The target was an N-acetylmuramoyl-L-alanine amidase family protein from Clostridium butyricum, or possibly one domain of it. Its binding site was an aromatic-rich surface of strands and loops, and the binder was an antibody Fv. All structures and outcomes described here were computed, and none was measured in an assay.

Target sequence: MKTGWHKDSDGKWYSLSQNGAMRTGWFRDNNEKWYLLNNSGAMVTGWIQNGNKWYYLNYDGSMAVDTTVNGYYVNKSGEWE

Starting design: VH: EVQLQESGPGLVKPSETLSLTCTVSGFSLTSYSVSWVRQPPGKGLEWLGVMYYEGNTLYNSVFKSRLTISKDNSKNQVSLKLSSVTAADTAVYYCARLPRYTGVMDYWGQGTLVTVSS VL: DIVLTQSPDSLAVSLGERATINCRASESVTKSRRSYLHWFQQKPGQPPKLLIYRGSTRASGIPDRFSGSGSRTDFTLTISSLQAEDVAVYYCHQHNPGSRTFGGGTKVEIK

Here is the predicted structure of the unmutated complex.
């Protein structure tokens, strides 16, 4: 039974809980960073719109916080301001 | 000093893949993003896509199915591949640098003309 | 994608006179008073050159006669006193998250 982060044969990253369940949605890992897994469980990268808010997921999947990405400031909650 | 130089074949046959390289100097690809922009002869500018400094890409939706942008940070190179080309892909191709604070194309290469012809 | 519509398509202005170029965005390119709208100059046979970024900030080395204004969906580039070397095509450009586009360009000529 696999747990934690796994790169599947499709080239996409997935995150499994301690009981082996595939994570979806927003997830805060042990490194205290936020990640987003889509409805199929695949890790999301790049710009994402959730409601009226925009977030940036780095190439490693972690949400950018309190920083500027190519001219866009994202606050401590990861929201584009 | 900041420089960007586009290189690649000037002539590409229809249905083949257009492949270009942007070689950069005076800055690091781990600190700056690079965009590709093209200009068909006598026409306006078309943004193609960007390679973000941290590794993500964003593509113009019109070209997304045919377009791949990649980089090699150690070689200071950003590559463009556009598959299944037609005469409509004849253009001058530019690469341009984007600082992370502004996200604005502040330095541009001189451009390279690519002609798609039999 | 955000569509940028420039007007006019071409403009002829006498030396020393004011040239005004408009750019309208199909949706706001301003967030929290920061505009993601920029202006480029392209002289014949040359690559584009950054003139104005974030709506109104002149890039390094750009003369004072170039100014940008506007917010949200309506932006203007002004050349207060046209010089011979200002003959060029001018493009607006936006970079909201998820999208980057150019306007169609405005050709400026001497009358």
């Amino acid at each position: 039974m696999k747990t934690g982060w796994h790169k599947d044969s499709d080239g996409k990253w997935y995150s499994l809980s301690q009981n082996g369940a595939m994570r979806t949605g927003w997830f805060r890992d042990n490194n205290e960073k936020w990640y987003l897994l889509n409805n199929s469980g695949a890790m999301v990268t790049g710009w994402i719109q959730n409601g009226n808010k925009w977030y940036y997921l780095n190439y490693d999947g972690s949400m950018a916080v309190d920083t500027t990405v190519n001219g866009y400031y994202v606050n401590k909650s990861g929201e584009w301001e | 000093e900041v420089q960007l130089q586009e290189s690649g074949p000037g002539l590409v046959k229809p249905s083949e893949t257009l492949s270009l390289t942007c070689t950069v100097s005076g800055f690091s690809l781990t600190s700056y993003s690079v965009s590709w922009v093209r200009q068909p002869p006598g026409k306006g500018l078309e943004w193609l896509g960007v390679m973000y400094y941290e590794g993500n890409t964003l593509y113009n939706s019109v070209f997304k199915s045919r377009l791949t942008i990649s980089k090699d940070n150690s070689k200071n190179q950003v590559s463009l591949k556009l598959s299944s080309v037609t005469a409509a892909d004849t253009a001058v191709y530019y690469c341009a640098r984007l600082p992370r604070y502004t996200g604005v194309m502040d330095y541009w290469g001189q451009g390279t003309l690519v002609t798609v012809s039999s | 994608d955000i569509v940028l519509t420039q007007s006019p398509d071409s403009l002829a202005v006498s030396l020393g006179e004011r040239a005004t170029i408009n750019c309208r965005a199909s949706e706001s390119v301003t967030k929290s008073r920061r505009s993601y709208l920029h202006w480029f100059q392209q002289k014949p046979g040359q690559p584009p050159k950054l003139l104005i970024y974030r709506g109104s900030t002149r890039a390094s080395g750009i003369p004072d006669r170039f100014s940008g204004s506007g917010s949200r969906t309506d932006f203007t580039l002004t050349i207060s006193s046209l010089q011979a070397e200002d003959v060029a095509v001018y493009y607006c450009h936006q970079h909201n998250p998820g999208s980057r586009t150019f306007g169609g360009g405005t050709k400026v000529e001497i009358k």

Numbering is sequential along each chain. H: and L: mark the binder's heavy and light chains, and unprefixed residues belong to the target. Initially, CDR-H2 lay against Trp47, Tyr56, Tyr59 and Val69, while CDR-H1 and CDR-H3 hydrogen-bonded to the Asn70–Gly71 loop. The light chain gathered around Tyr72 and Trp80.

## Design 1: H:Glu54Asp

In our computational screen, H:Glu54Asp was predicted to strengthen binding over the start. The shorter CDR-H2 side chain kept its hydrogen bonds to Tyr56 and the Tyr59 backbone and added packing against Tyr59. H:Tyr52, H:Tyr53 and H:Arg100 also gained contacts, suggesting that aspartate let the heavy chain settle closer. This became the working design.

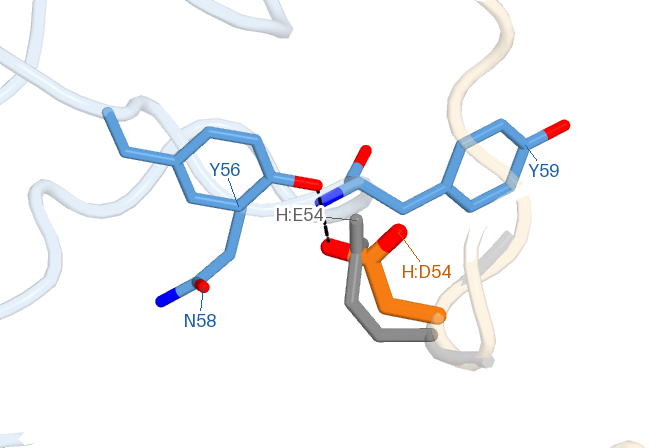
H:Glu54Asp, with the old side chain in gray, the new one in orange, and target residues Tyr56, Asn58 and Tyr59 in blue. Dashes in these pictures mark polar contacts in a single prediction; the discussion ignores those that don't recur across predictions.

## Design 2: H:Pro99Val

After H:Pro99Val, the binder was expected to bind more loosely than the working design. This CDR-H3 proline had only grazed Asn70, and valine made no lasting contact. The cost may have been indirect, since H:Arg100 and H:Tyr101 both lost their hold on Thr68. The mutation was dropped.

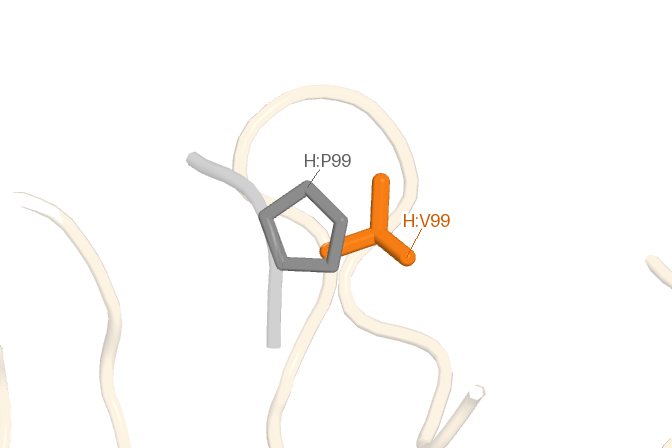
H:Pro99Val, with no target residue close enough to draw.

## Design 3: H:Asn56Leu + H:Arg100Pro

Under H:Asn56Leu + H:Arg100Pro, predicted binding was far worse, and neither was kept. In CDR-H2, leucine still packed against the target but could not reproduce the asparagine's hydrogen bonds to Thr45, Tyr56 and the Leu57 backbone. Proline, which lacks a backbone NH, lost the CDR-H3 backbone bond to Asn70, and H:Tyr52 disengaged from Trp47 and Tyr56. Either mutation could have been responsible.

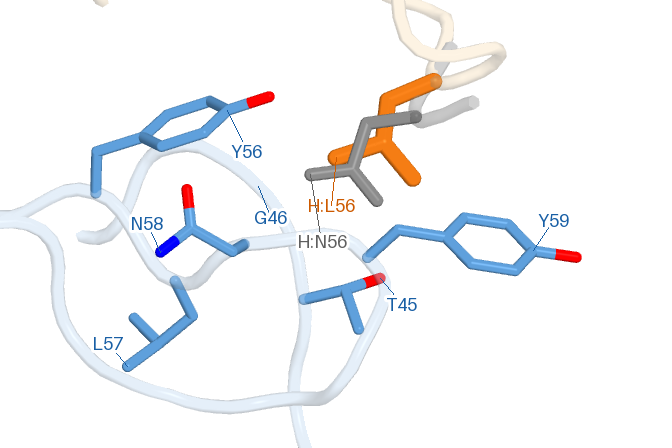
H:Asn56Leu beside target residues Thr45, Tyr56, Leu57 and Tyr59.

## Design 4: H:Leu98Arg + L:Gly98Ser

With H:Leu98Arg + L:Gly98Ser in place, the modelled binder appeared to underperform the working design. Arginine in CDR-H3 brushed Asn70 as lightly as leucine had, while serine in CDR-L3 added packing against Trp54. These contacts did not explain the decline, and the pair was discarded.

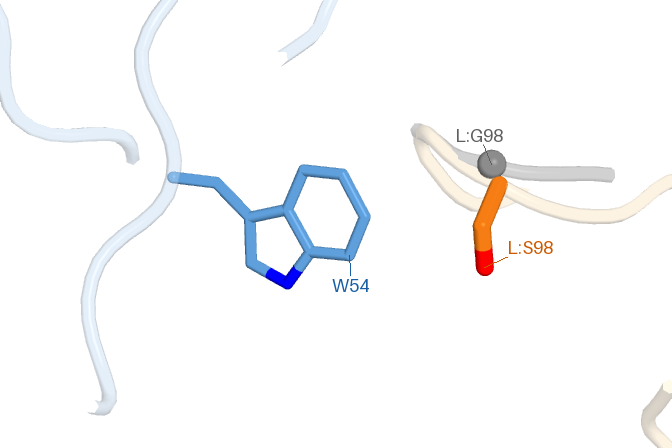
L:Gly98Ser beside target residue Trp54.

## Design 5: H:Tyr52Phe + H:Tyr101Val

In our screen, H:Tyr52Phe + H:Tyr101Val was predicted to weaken binding. Without its hydroxyl, the CDR-H2 ring lost the hydrogen bond to Trp47, along with packing against Tyr56 and Val69. The smaller valine in CDR-H3 only skimmed Thr68, where tyrosine had packed. The missing hydroxyl was a plausible cause, though it was not tested alone. Neither mutation was retained.

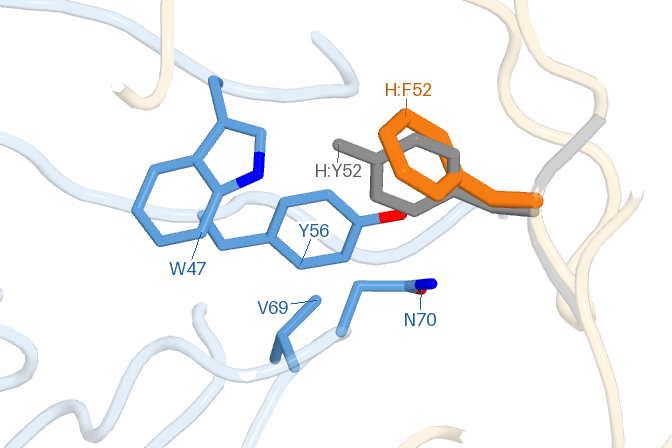
H:Tyr52Phe among target residues Trp47, Tyr56, Val69 and Asn70.

## Design 6: H:Asn56Phe

After H:Asn56Phe, the binder was expected to bind far more loosely, and the mutation was rejected. The complex could not be modelled with confidence, leaving the new contacts unknown. A bulky, nonpolar ring presumably could not replace a small amide bonded to Thr45, Tyr56 and the Leu57 backbone.

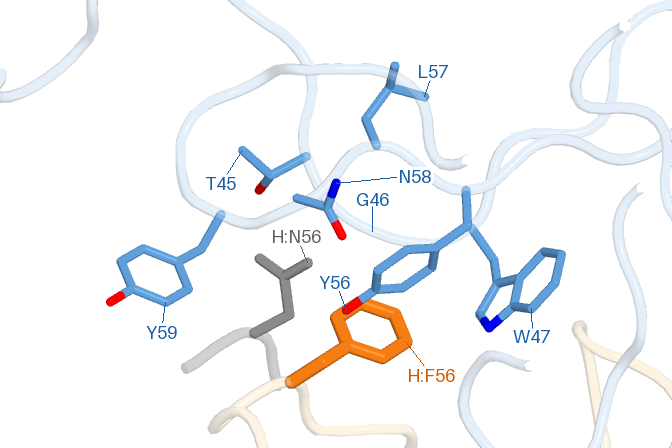
H:Asn56Phe near target residues Thr45, Trp47, Tyr56, Leu57 and Tyr59.

## Design 7: H:Asp54Tyr + L:Arg54Phe

Under H:Asp54Tyr + L:Arg54Phe, computed binding was much worse, and no reliable pose emerged. The aspartate had bonded to Tyr56 and the Tyr59 backbone, whereas the CDR-L2 arginine had scarcely reached Gly71. Crowding by the new tyrosine therefore seemed the likelier cause, although the effects could not be separated. Both were dropped.

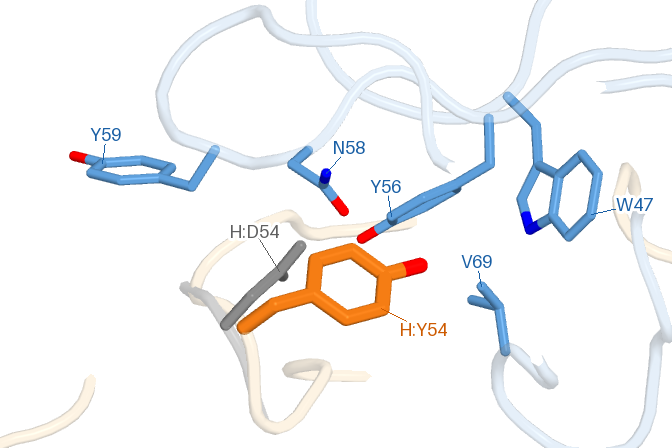
H:Asp54Tyr laid onto the earlier design's pose, with target residues Trp47, Tyr56, Asn58, Tyr59 and Val69.

## Design 8: H:Ser33Thr + H:Tyr53Arg

With H:Ser33Thr + H:Tyr53Arg in place, the binder was predicted to fall far short of the working design, which stood. H:Ser33 in CDR-H1 had hydrogen-bonded to Asn70, and H:Tyr53 in CDR-H2 had rested against Val69 and Asn70. An added methyl group or a charge beside Val69 might have disturbed this patch, but the pose was too uncertain to tell.

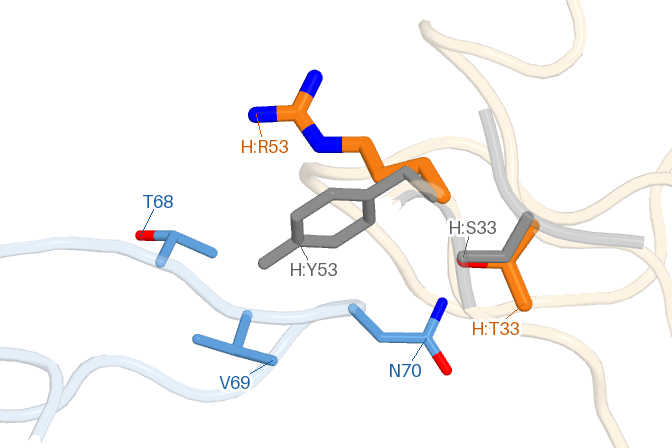
H:Ser33Thr + H:Tyr53Arg near target residues Thr68, Val69 and Asn70.

## Design 9: H:Tyr52Lys

In our screen, H:Tyr52Lys was predicted to weaken binding greatly, and it was discarded. The binder could not be placed reliably. A flexible, charged chain was probably a poor substitute for a tyrosine that bonded to Trp47 and nestled among Trp47, Tyr56, Val69 and Asn70.

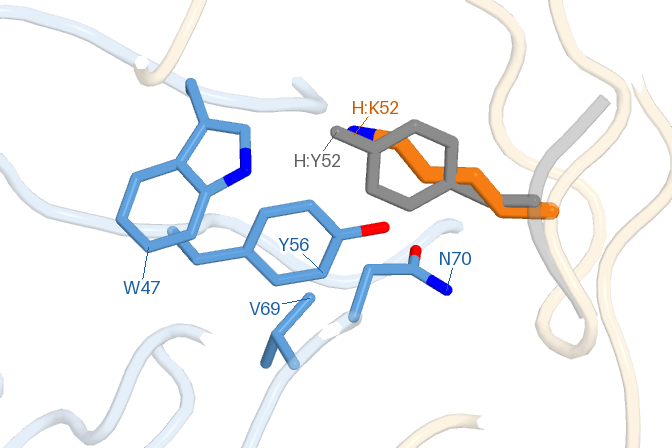
H:Tyr52Lys among target residues Trp47, Tyr56, Val69 and Asn70.

## Design 10: L:Lys31Arg + L:Tyr36Phe

After L:Lys31Arg + L:Tyr36Phe, looser binding was expected. Both CDR-L1 positions kept their packing, and arginine added a hydrogen bond to the Trp80 backbone. However, phenylalanine lost the tyrosine's bond to Trp80, and L:His95 lost one to Tyr72. These losses may have outweighed the gain, and the pair was not kept.

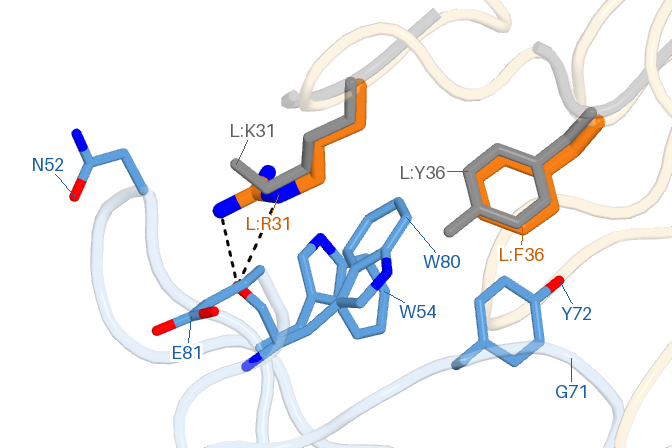
L:Lys31Arg + L:Tyr36Phe near target residues Trp54, Tyr72, Trp80 and Glu81.

## Design 11: H:Tyr101Asp + L:Gly98Lys

Under H:Tyr101Asp + L:Gly98Lys, predicted binding was better. Lysine packed against Trp54, which glycine had hardly reached, while aspartate gave up the packing on Thr68 and H:Tyr52 lost its packing on Trp47. A long, cationic side chain can suit an indole ring, so lysine may have helped, but neither mutation was tested alone. Both entered the working design.

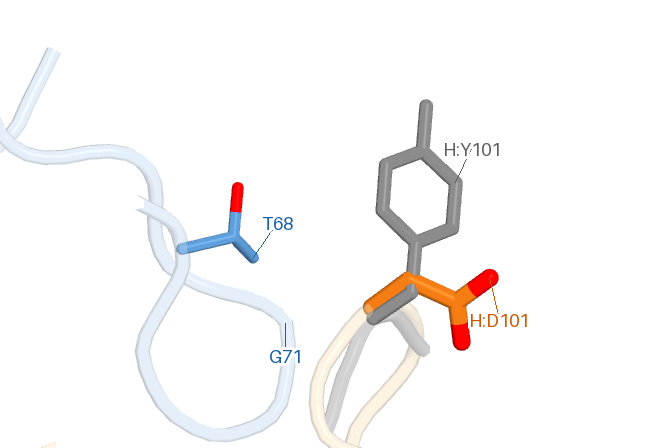
H:Tyr101Asp beside target residues Thr68 and Gly71.

## Design 12: H:Pro99Arg + L:Arg33Ser

With H:Pro99Arg + L:Arg33Ser in place, the modelled binder appeared to outbind the working design, and both were carried forward. Neither position, in CDR-H3 and CDR-L1 respectively, touched the target consistently before or after. H:Tyr52 regained packing on Trp47 and H:Leu98 settled against Asn70, while backbone bonds from H:Arg100 to Asn70 and from L:His95 to Tyr72 disappeared. The benefit was presumably indirect, and these mixed changes did not clearly explain it.

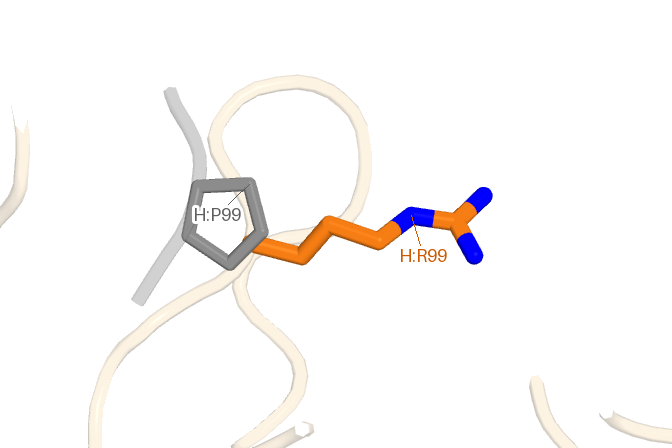
H:Pro99Arg, with no target residue near enough to show.

## Design 13: H:Asn56His + L:Pro97Leu

In our screen, H:Asn56His + L:Pro97Leu was predicted to weaken binding sharply. Leucine in CDR-L3 preserved the proline's packing against Trp47, Trp54, Tyr72 and Trp80. Histidine, although polar, made none of the asparagine's hydrogen bonds and only grazed Gly46, Tyr56 and Tyr59. This pointed to the histidine without clearing the leucine, and both were dropped.

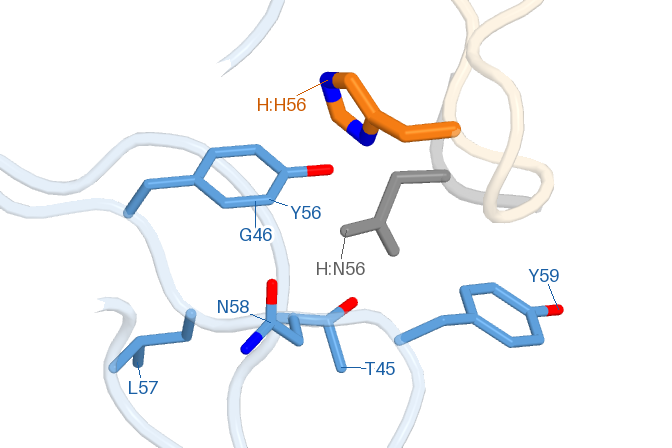
H:Asn56His beside target residues Thr45, Gly46, Tyr56, Leu57 and Tyr59.

## Design 14: H:Tyr52His + H:Asp101Tyr

After H:Tyr52His + H:Asp101Tyr, the binder was expected to bind much more loosely. Histidine hydrogen-bonded to Tyr56 and Asn70 but lost Trp47 and Val69, and H:Tyr53 also left Val69. The restored H:Tyr101 packed against Thr68 again. The smaller ring at H:52 probably could not span the patch, though the reversion may also have contributed. Neither was retained.

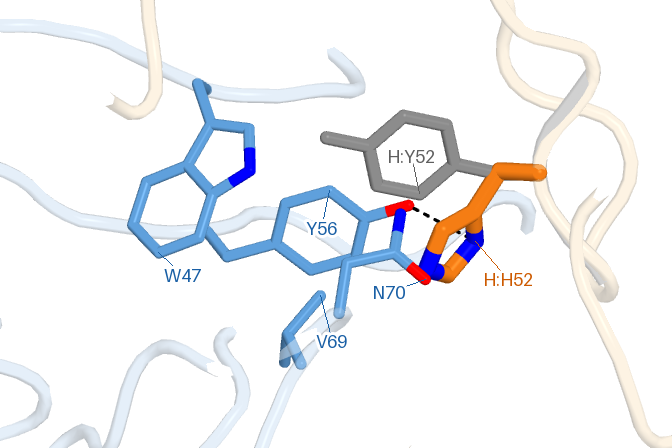
H:Tyr52His among target residues Trp47, Tyr56, Val69 and Asn70.

## Design 15: H:Asp54Glu + L:Tyr36Asp

Under H:Asp54Glu + L:Tyr36Asp, computed binding was far worse, and the pair was rejected. Glutamate kept the hydrogen bonds but packed against Asn58 instead of Tyr59, undoing the favorable mutation of design 1. L:Asp36 lost Trp80 and scarcely reached Tyr72, as might be expected of a short, charged group facing aromatic rings. Both probably contributed.

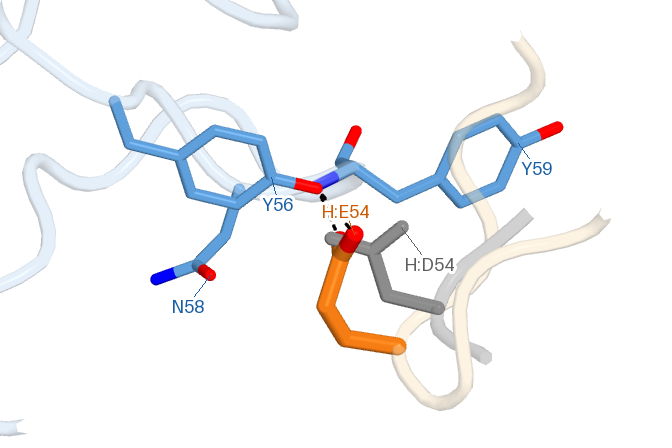
H:Asp54Glu beside target residues Tyr56, Asn58 and Tyr59.

## Design 16: H:Tyr53Ser + L:Asn96Thr

With H:Tyr53Ser + L:Asn96Thr in place, the binder was predicted to underperform the working design. Serine lost the tyrosine's contact with Val69, and neighboring H:Tyr52 and H:Asp54 shed some packing, suggesting that the ring had helped seat CDR-H2. In CDR-L3, threonine traded a backbone bond to Tyr72 for packing against Trp80. Their separate effects were unresolved, and neither was kept.

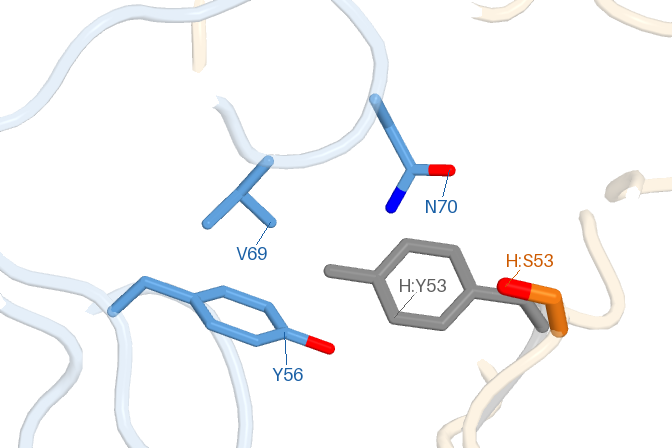
H:Tyr53Ser near target residues Tyr56, Val69 and Asn70.

## What the predictions favored

Design 12 was the best overall, with a confidently modelled interface and far better predicted binding than the start. It carried H:Glu54Asp + H:Pro99Arg + H:Tyr101Asp + L:Arg33Ser + L:Gly98Lys.

Final design: VH: EVQLQESGPGLVKPSETLSLTCTVSGFSLTSYSVSWVRQPPGKGLEWLGVMYYDGNTLYNSVFKSRLTISKDNSKNQVSLKLSSVTAADTAVYYCARLRRDTGVMDYWGQGTLVTVSS VL: DIVLTQSPDSLAVSLGERATINCRASESVTKSSRSYLHWFQQKPGQPPKLLIYRGSTRASGIPDRFSGSGSRTDFTLTISSLQAEDVAVYYCHQHNPKSRTFGGGTKVEIK

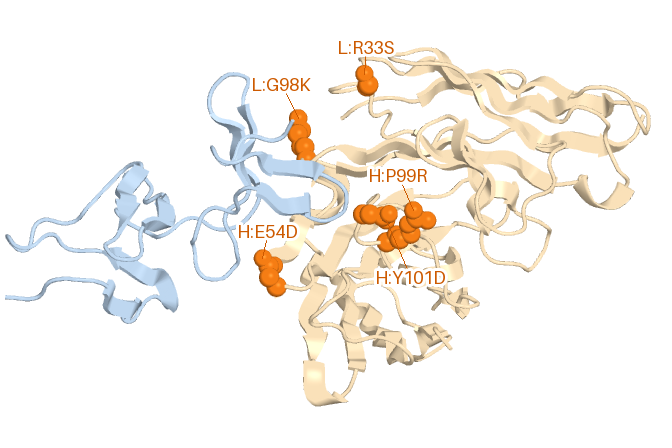
The final complex, with the target in pale blue, the binder in pale orange, and side chains that differ from the start as orange spheres.

In CDR-H2, the predictions favored tyrosine at H:52, offering both a ring and a hydroxyl to the patch around Trp47, and a short aspartate at H:54 against Tyr56 and Tyr59. They also favored asparagine at H:56 for its bonds to Thr45, Tyr56 and the Leu57 backbone. Single mutations supported each of these preferences. Nearby, H:Tyr53 covered Val69, H:Ser33 and H:Leu98 met Asn70, and the H:Arg100 backbone held Gly71.

On the light chain, where all evidence came from paired mutations, the favored arrangement had L:Tyr36 against Tyr72 and Trp80, L:Pro97 among the aromatic rings, and L:Lys98 on Trp54. L:Lys31 lay against Trp80 and Glu81, while L:His95 and L:Asn96 bonded to Tyr72.

The predictions argued against larger side chains at H:54 or H:56, against replacing the tyrosine at H:52 and, less firmly, against replacing those at H:53 and L:36. Overall, they favored meeting this aromatic surface with tyrosines and compact polar side chains that supplied hydrogen bonds as well as packing.